The target is a SUKH-4 family immunity protein from Streptomyces niveus.

Target sequence: MLADLFALGNRHCPEESRAWHVLGYLPAALVVLDPSSGAVYIFQESARDYQLAHRDVAALVHCLAEFRKLEDAYNAPEPDVEGLVDTFRAAVSACDPTPLTDPDSEWNRMLEEVREEMW

Starting binder: RRRRRYRIVVIKPGGIVFIFLERPGSKTSWSDLMKKFLEINKDDEDDEIEEPTLEELEELKEELQ

Folding the sequences together gives this model.
């Protein structure tokens, strides 16, 4: 239960998320699952609120696979960084646009680091 | 050089799937808290996927659908 994780960390867990499942993490965010809807949410490092990140866990895994492809292509000679980011965005959005809809989403923040070559 | 900037880690303690995207050498309050929560033990020599291939990620996606 998410409430148990938050209690361990001495954090206030929002009432509606207390029974959510702990799924994992992104570098700066906790990843959780609402079992009643199948939706995947994240809590950013300092945020008290969560944001919708993926429609379901399979969509999260798809996004991770596409991110792996982005990094592999980035490590090739003379990478077209903007083109690689555009390719990632198109492939992810074709499955599930949720992680990319909000310009302040965690995935968009990570992609900005890629565009700036700060990753 | 073939250094990855991010590493995908999948573990299945007790058949429950956990999924992490990590920056090597990075440490955050969530990663530290999660490790305590899961009681992840580096002495555990199970065959859980630590850094899956693209094929393994595709298989995981199909399992979760």
């Amino acid at each position: 239960m998410l409430a148990d994780l938050f209690a361990l960390g001495n954090r206030h867990c929002p009432e509606e998320s207390r029974a959510w499942h702990v799924l994992g993490y992104l570098p700066a965010a906790l990843v959780v699952l609402d079992p009643s809807s199948g939706a995947v949410y994240i809590f950013q490092e300092s945020a008290r609120d969560y944001q919708l990140a993926h429609r379901d866990v399979a969509a999260l895994v798809h996004c991770l696979a596409e991110f792996r492809k982005l990094e592999d292509a980035y490590n090739a000679p003379e990478p077209d960084v903007e083109g690689l980011v555009d390719t990632f965005r198109a492939a992810v959005s074709a499955c599930d646009p949720t992680p990319l809809t909000d310009p302040d989403s965690e995935w968009n923040r990570m992609l900005e680091e890629v565009r700036e070559e700060m990753w | 050089r073939r250094r990855r900037r991010y590493r995908i880690v999948v573990i299945k303690p007790g058949g429950i799937v956990f999924i992490f995207l990590e920056r090597p050498g990075s440490k955050t309050s969530w990663s530290d808290l999660m490790k305590k929560f899961l009681e992840i033990n580096k002495d555990d020599e199970d065959d859980e996927i630590e850094e899956p291939t693209l094929e393994e990620l595709e298989e995981l996606k199909e399992e979760l659908q």

Nothing here was measured in a lab: the structures and all effects on binding are a model's predictions.

What happens when the starting binder, our initial reference, takes R5→P, I19→V, T28→S and D46→E? The design ranks worse. In its loop, R5 hydrogen-bonds to the target's E71, N75 and W119 and rests on Y74, whereas proline only touches W119. That loss may outweigh the new hydrogen bonds from S28 to the target's P27 and E45, though the edits cannot be separated.

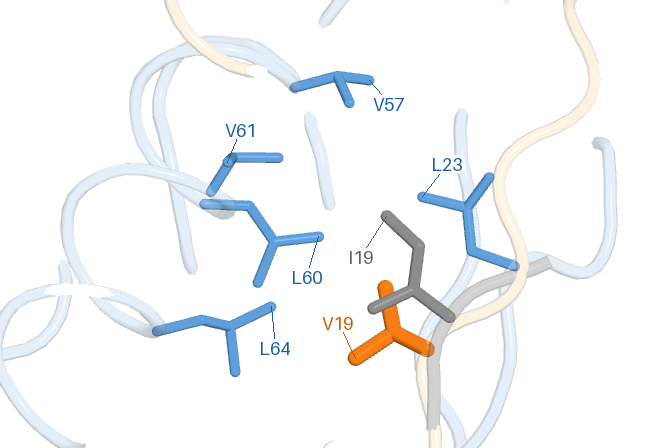
I19→V near target L23, V61 and L64, with the old side chain gray, the new one orange and the target's residues blue. The close-ups each come from a single predicted structure, whose polar contacts are dashed; a bond that most other predictions lack is treated as absent in the text.

How does the binder fare with S26→Y, S29→E and L54→D? The modelled interaction gets stronger, and this becomes the reference. Y26 gives an idle loop position a ring to lay against target P27. On the first helix, E29 turns a hydrogen bond with target R11 into a salt bridge, despite the like charge of target E45 nearby. On the second, D54 trades leucine's packing for a salt bridge with target R68. Any of these could contribute.

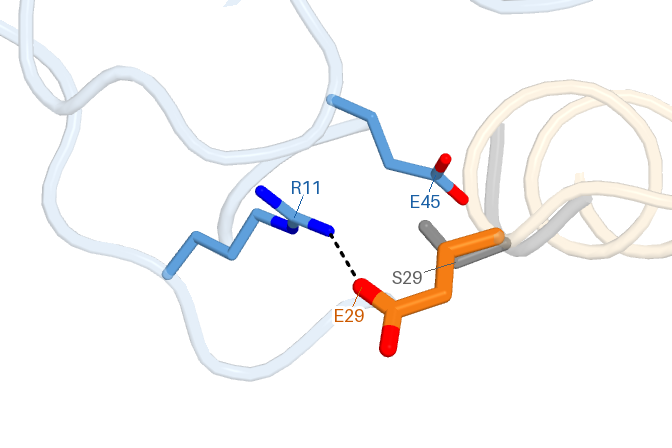
S29→E beside target R11 and E45.

What about I19→V, Y26→N, M34→Y and L64→Q together? By the model, this design is far less likely to bind. Position 19, on the binder's second strand, loses its backbone hydrogen bonds to target L23 and Y25, and N26 only grazes target P27. In the first helix, Y34 reaches the backbone of target L23 but gives up methionine's contacts with L5 and L30. The damage may be shared.

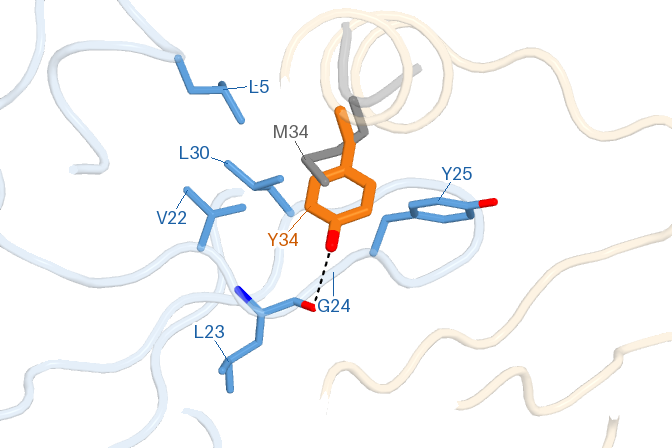
M34→Y among target L5, V22, Y25 and L30.

What does F20→H do on the second strand? It ranks better and is carried forward. Histidine lies against target G24 and Y25, as phenylalanine did, and adds a hydrogen bond to the Y25 backbone. The likely benefit is a flat ring that can also make a polar contact.

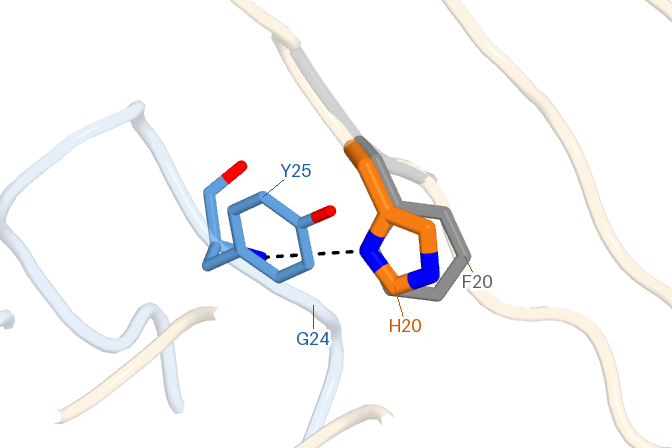
F20→H against target G24 and Y25.

And I19→V on its own? The modelled interaction gets much weaker. Valine keeps the backbone bond to target L23 but, being a carbon shorter, no longer touches target L64. Farther off, binder R23 loses its salt bridge to target E113. These shifts are modest for so large a drop and do not fully explain it.

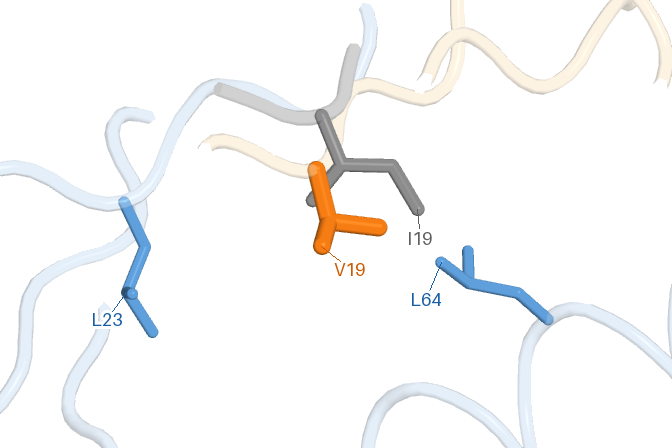
I19→V with target L23 and L64.

What comes of H20→D? The design ranks far worse, and the model cannot place it on the target with confidence. Both phenylalanine and histidine cover target G24 and Y25 with a ring. Aspartate probably offers too little surface, and brings a charge that is costly to bury.

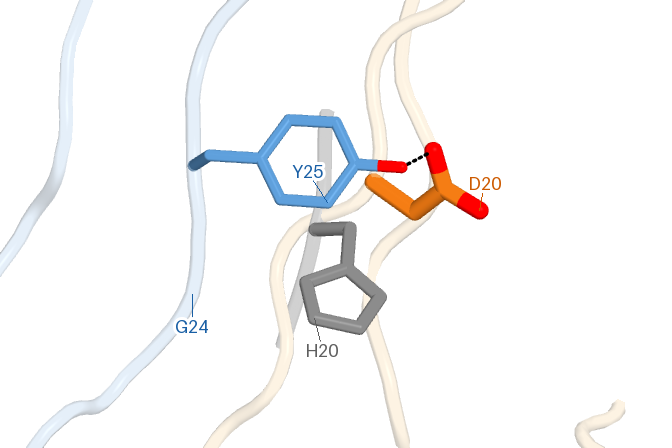
H20→D beside target G24 and Y25.

How do L21→P, R23→H, E29→A and F37→V play out? Binding becomes much less likely by the model, with no reliable pose. In the reference, strand residue L21 bonds to the backbone of target Y25 and nestles among L26, P27, L64 and F67. Proline lacks a backbone NH and suits strands poorly, making it a suspect. But the other edits also remove the partners of target E113 and R11 and shrink the side chain covering D4, L5 and L8.

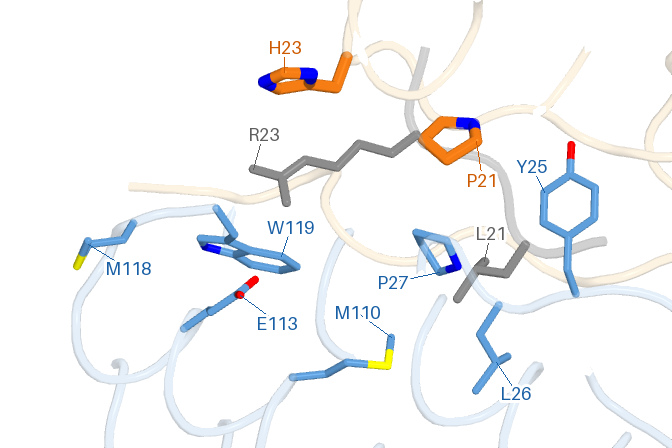
L21→P and R23→H, laid onto the reference pose, near target Y25, P27 and E113.

What if the edits are Y6→F, I19→T, E22→K and Y26→W? This ranks far worse, and its placement is uncertain. On the strand, threonine puts a polar group where I19 met target L64, and lysine replaces the E22 that hydrogen-bonded to target Y25. The loop positions 6 and 26, both on target P27, stay aromatic. No single cause stands out.

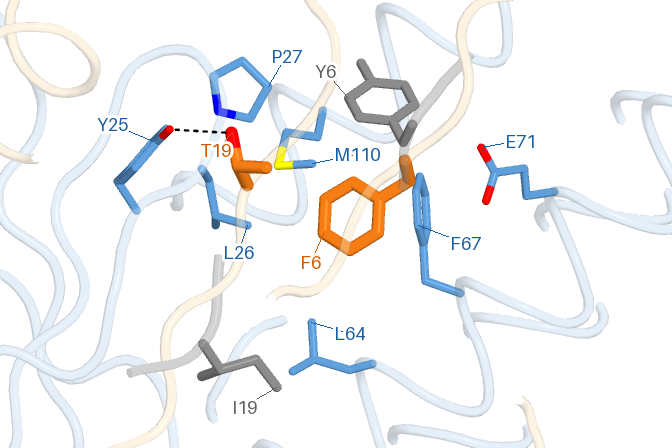
Y6→F and I19→T near target P27, L64 and F67.

Does N41→L matter? The ranking is essentially unchanged, so the reference stays. Neither side chain at this spot on the first helix makes lasting contact with the target.

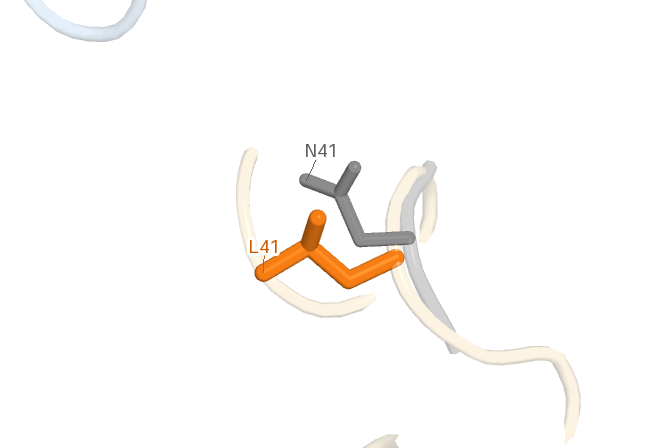
N41→L, with no target residue close enough to draw.

What follows from Y6→F, L21→K and E51→Y? The modelled interaction is far weaker, with no dependable pose. Lysine would bring a charge into the greasy patch around target L26, L64 and F67, which is a plausible cause. The design also gives up the salt bridge from loop residue E51 to target R68, along with the hydroxyl of Y6.

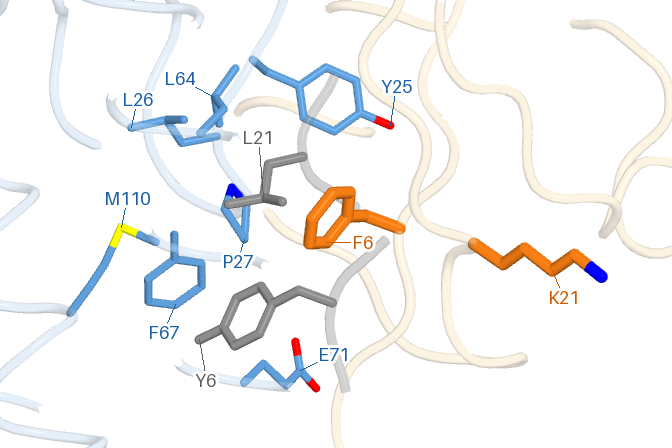
Y6→F and L21→K, laid onto the reference pose, near target L26, P27, L64 and F67.

How about L21→Y alone? By the model, the design is far less likely to bind, and it finds no convincing position. This time the loss belongs to position 21. The space among target L26, P27, L64 and F67 seems to suit a compact, nonpolar leucine, with little tolerance for a large ring bearing a hydroxyl.

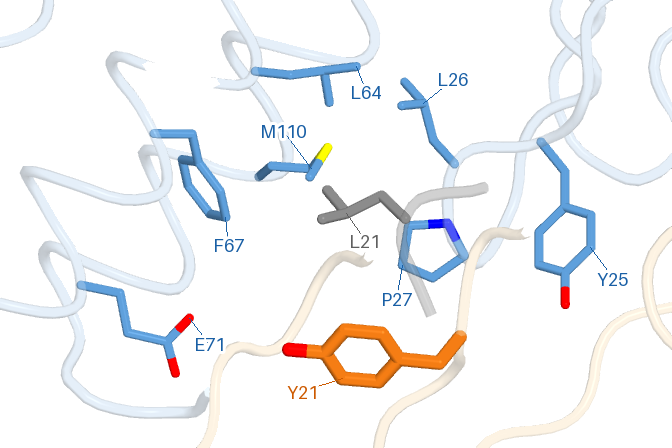
L21→Y, laid onto the reference pose, among target L26, P27, L64 and F67.

What does I8→Y do on the first strand? It ranks much worse. Tyrosine still rests on target L64 and R68, and even hydrogen-bonds to their backbone. Yet binder L21 loses touch with target L64, and binder M34 with target L5 and L30. The bulkier ring may pry neighboring surfaces apart, costing more than its new bonds return.

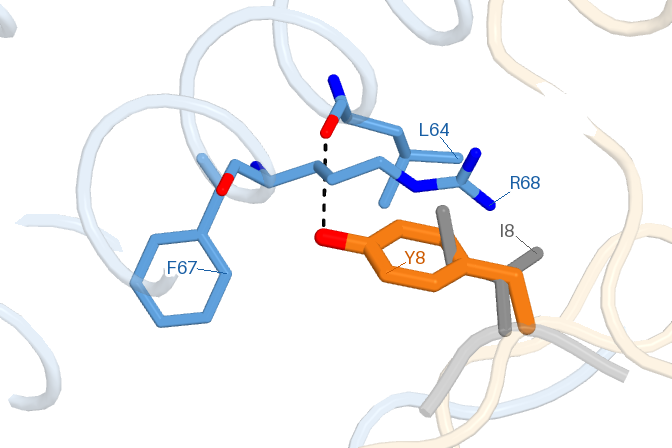
I8→Y beside target L64, F67 and R68.

Where do I19→Q, R23→E and T53→A lead? To a much weaker modelled interaction and no trustworthy pose. Glutamine makes the side chain facing target L64 polar, while E23 swaps a salt bridge with target E113 for likely repulsion. T53 only brushed target R68, so it seems the least likely cause.

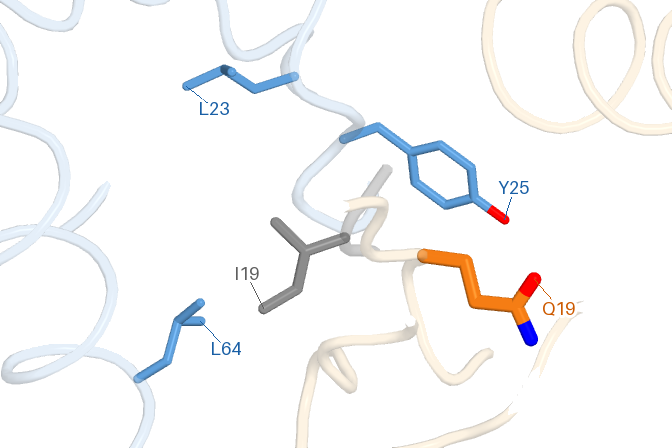
I19→Q, laid onto the reference pose, near target L23, Y25 and L64.

What happens with I19→V, S31→A, L38→I and N41→L? The design ranks better and takes over as the reference. V19 loses contact with target L64, but its backbone now pairs with Y25 as well as L23. In the first helix, A31 sits on target Y25 as serine did, while I38 and L41 make no steady contact. Alone, I19→V was very costly and N41→L neutral, so context evidently matters. Alanine and leucine may steady the helix, but the contacts do not settle why this combination gains.

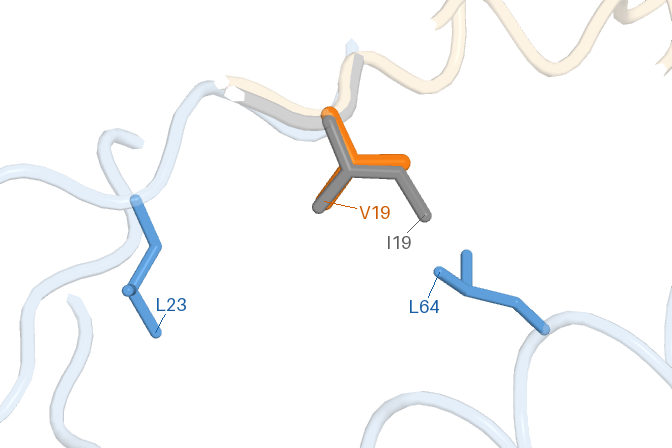
I19→V with target L23 and L64.

Does E63→L make a difference? The design ranks about level with the reference and is not kept. This position on the second helix has no stable contact with the target, whether charged or greasy.

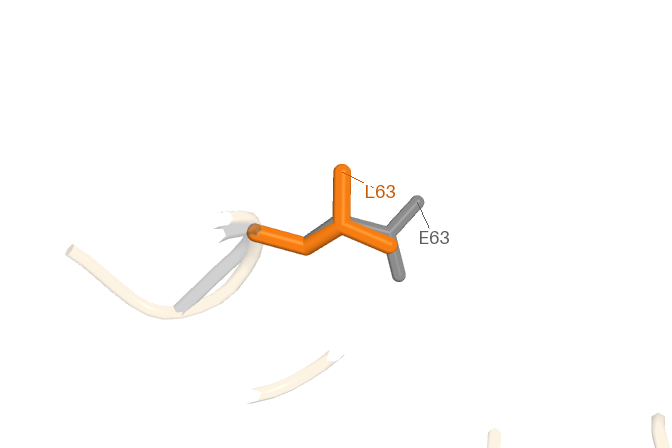
E63→L, with no target residue near enough to draw.

What about R2→F, in the binder's opening loop? By the model, binding is far less likely. Arginine only skimmed target N75, and phenylalanine finds no steady partner. Nearby, binder R4 stops packing on target R68 and gains a salt bridge with E71. The loop may have shifted, but the contacts leave the size of the drop unexplained.

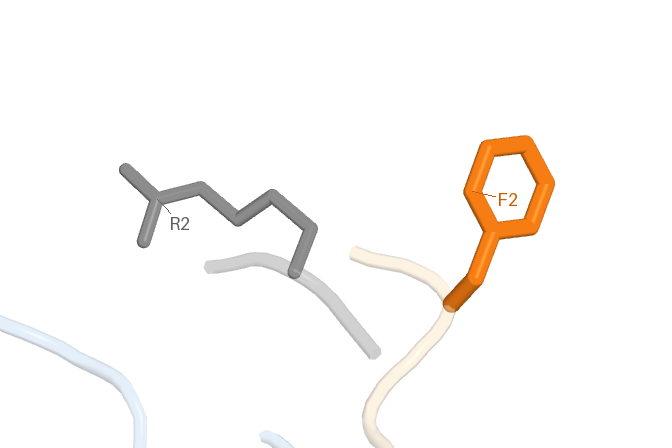
R2→F, with the old binder laid onto the new pose and no target residue close enough to draw.

How does the combination L21→Y, F37→I and Q65→Y fare? It ranks far worse and cannot be docked with confidence. L21→Y had that effect alone on the previous reference, so it may suffice here. That leaves little to learn about I37, which replaces the ring on target D4, L5 and L8, or Y65, at the terminal position that touched target V57.

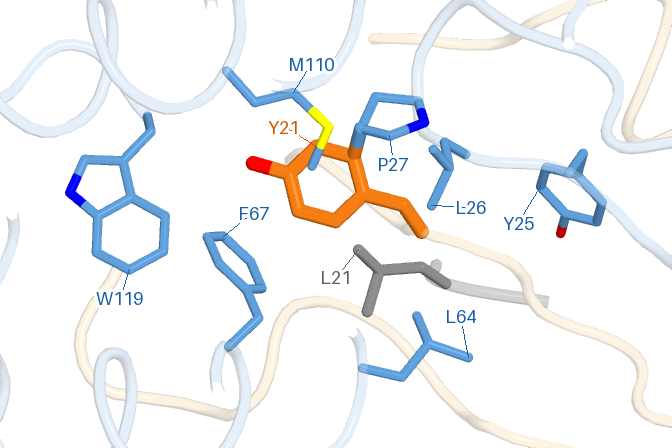
L21→Y near target L26, P27, L64 and F67.

And R5→E, F18→Q and Q65→S? The modelled interaction weakens sharply, leaving the pose in doubt. R5 held target W119 and bonded through its backbone to E71, an acid that glutamate could repel. Glutamine also removes the strand's aromatic contact with target V22 and L23. Either change could be responsible, and a role for S65 cannot be excluded.

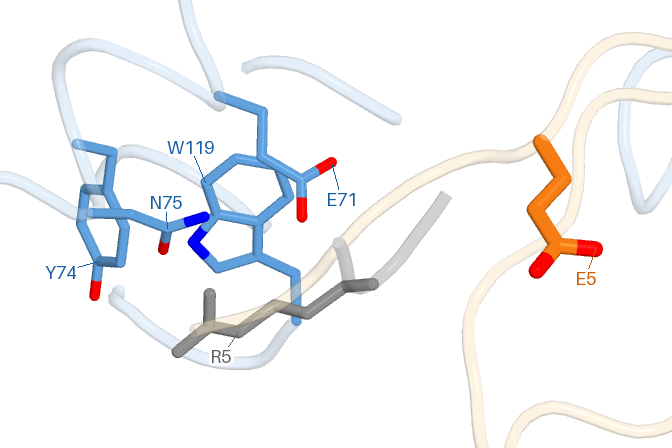
R5→E, laid onto the reference pose, near target E71, Y74, N75 and W119.

The best design carries I19→V, F20→H, S26→Y, S29→E, S31→A, L38→I, N41→L and L54→D. It ranks far better than the start, and its interface is predicted with confidence.

Final binder: RRRRRYRIVVIKPGGIVFVHLERPGYKTEWADLMKKFIEILKDDEDDEIEEPTDEELEELKEELQ

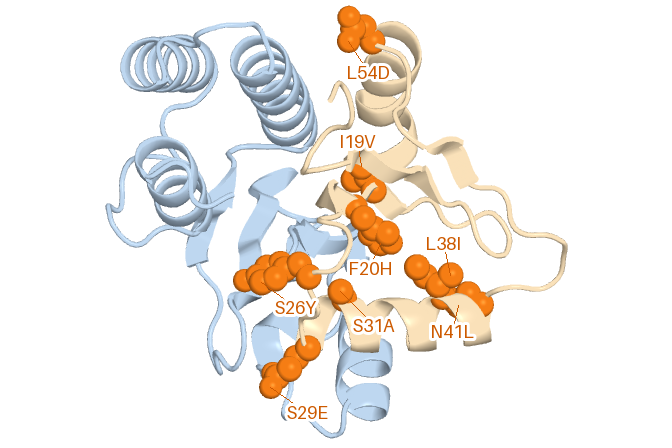
The whole final complex, with the target pale blue, the binder pale orange and the side chains that differ from the start as orange spheres.

The predictions favor a binder whose second strand pairs with the target's backbone at L23 and Y25. That strand does best with leucine at 21 and a ring at 20, preferably histidine. Position 19 takes isoleucine or, in a suitable context, valine. Beside the strand, binder I8 and Y6 cover target L64 and F67. On the first helix, W30 lies against target F6, L30 and F43, while L33, M34 and F37 cover the patch around target L5, although none of these was tested alone.

Around this core, the favored designs match charges: binder R4 with target D72, R23 with E113, E29 with R11, and E51 and D54 with R68. They also keep arginine at binder positions 2 and 5 and lay Y26 on target P27. The predictions argue against tyrosine at 8 or 21, aspartate at 20 and phenylalanine at 2 and, less certainly, against proline or lysine at 21 and polar side chains at 19. Leucine at 41 or 63, away from the target, is predicted to add nothing by itself.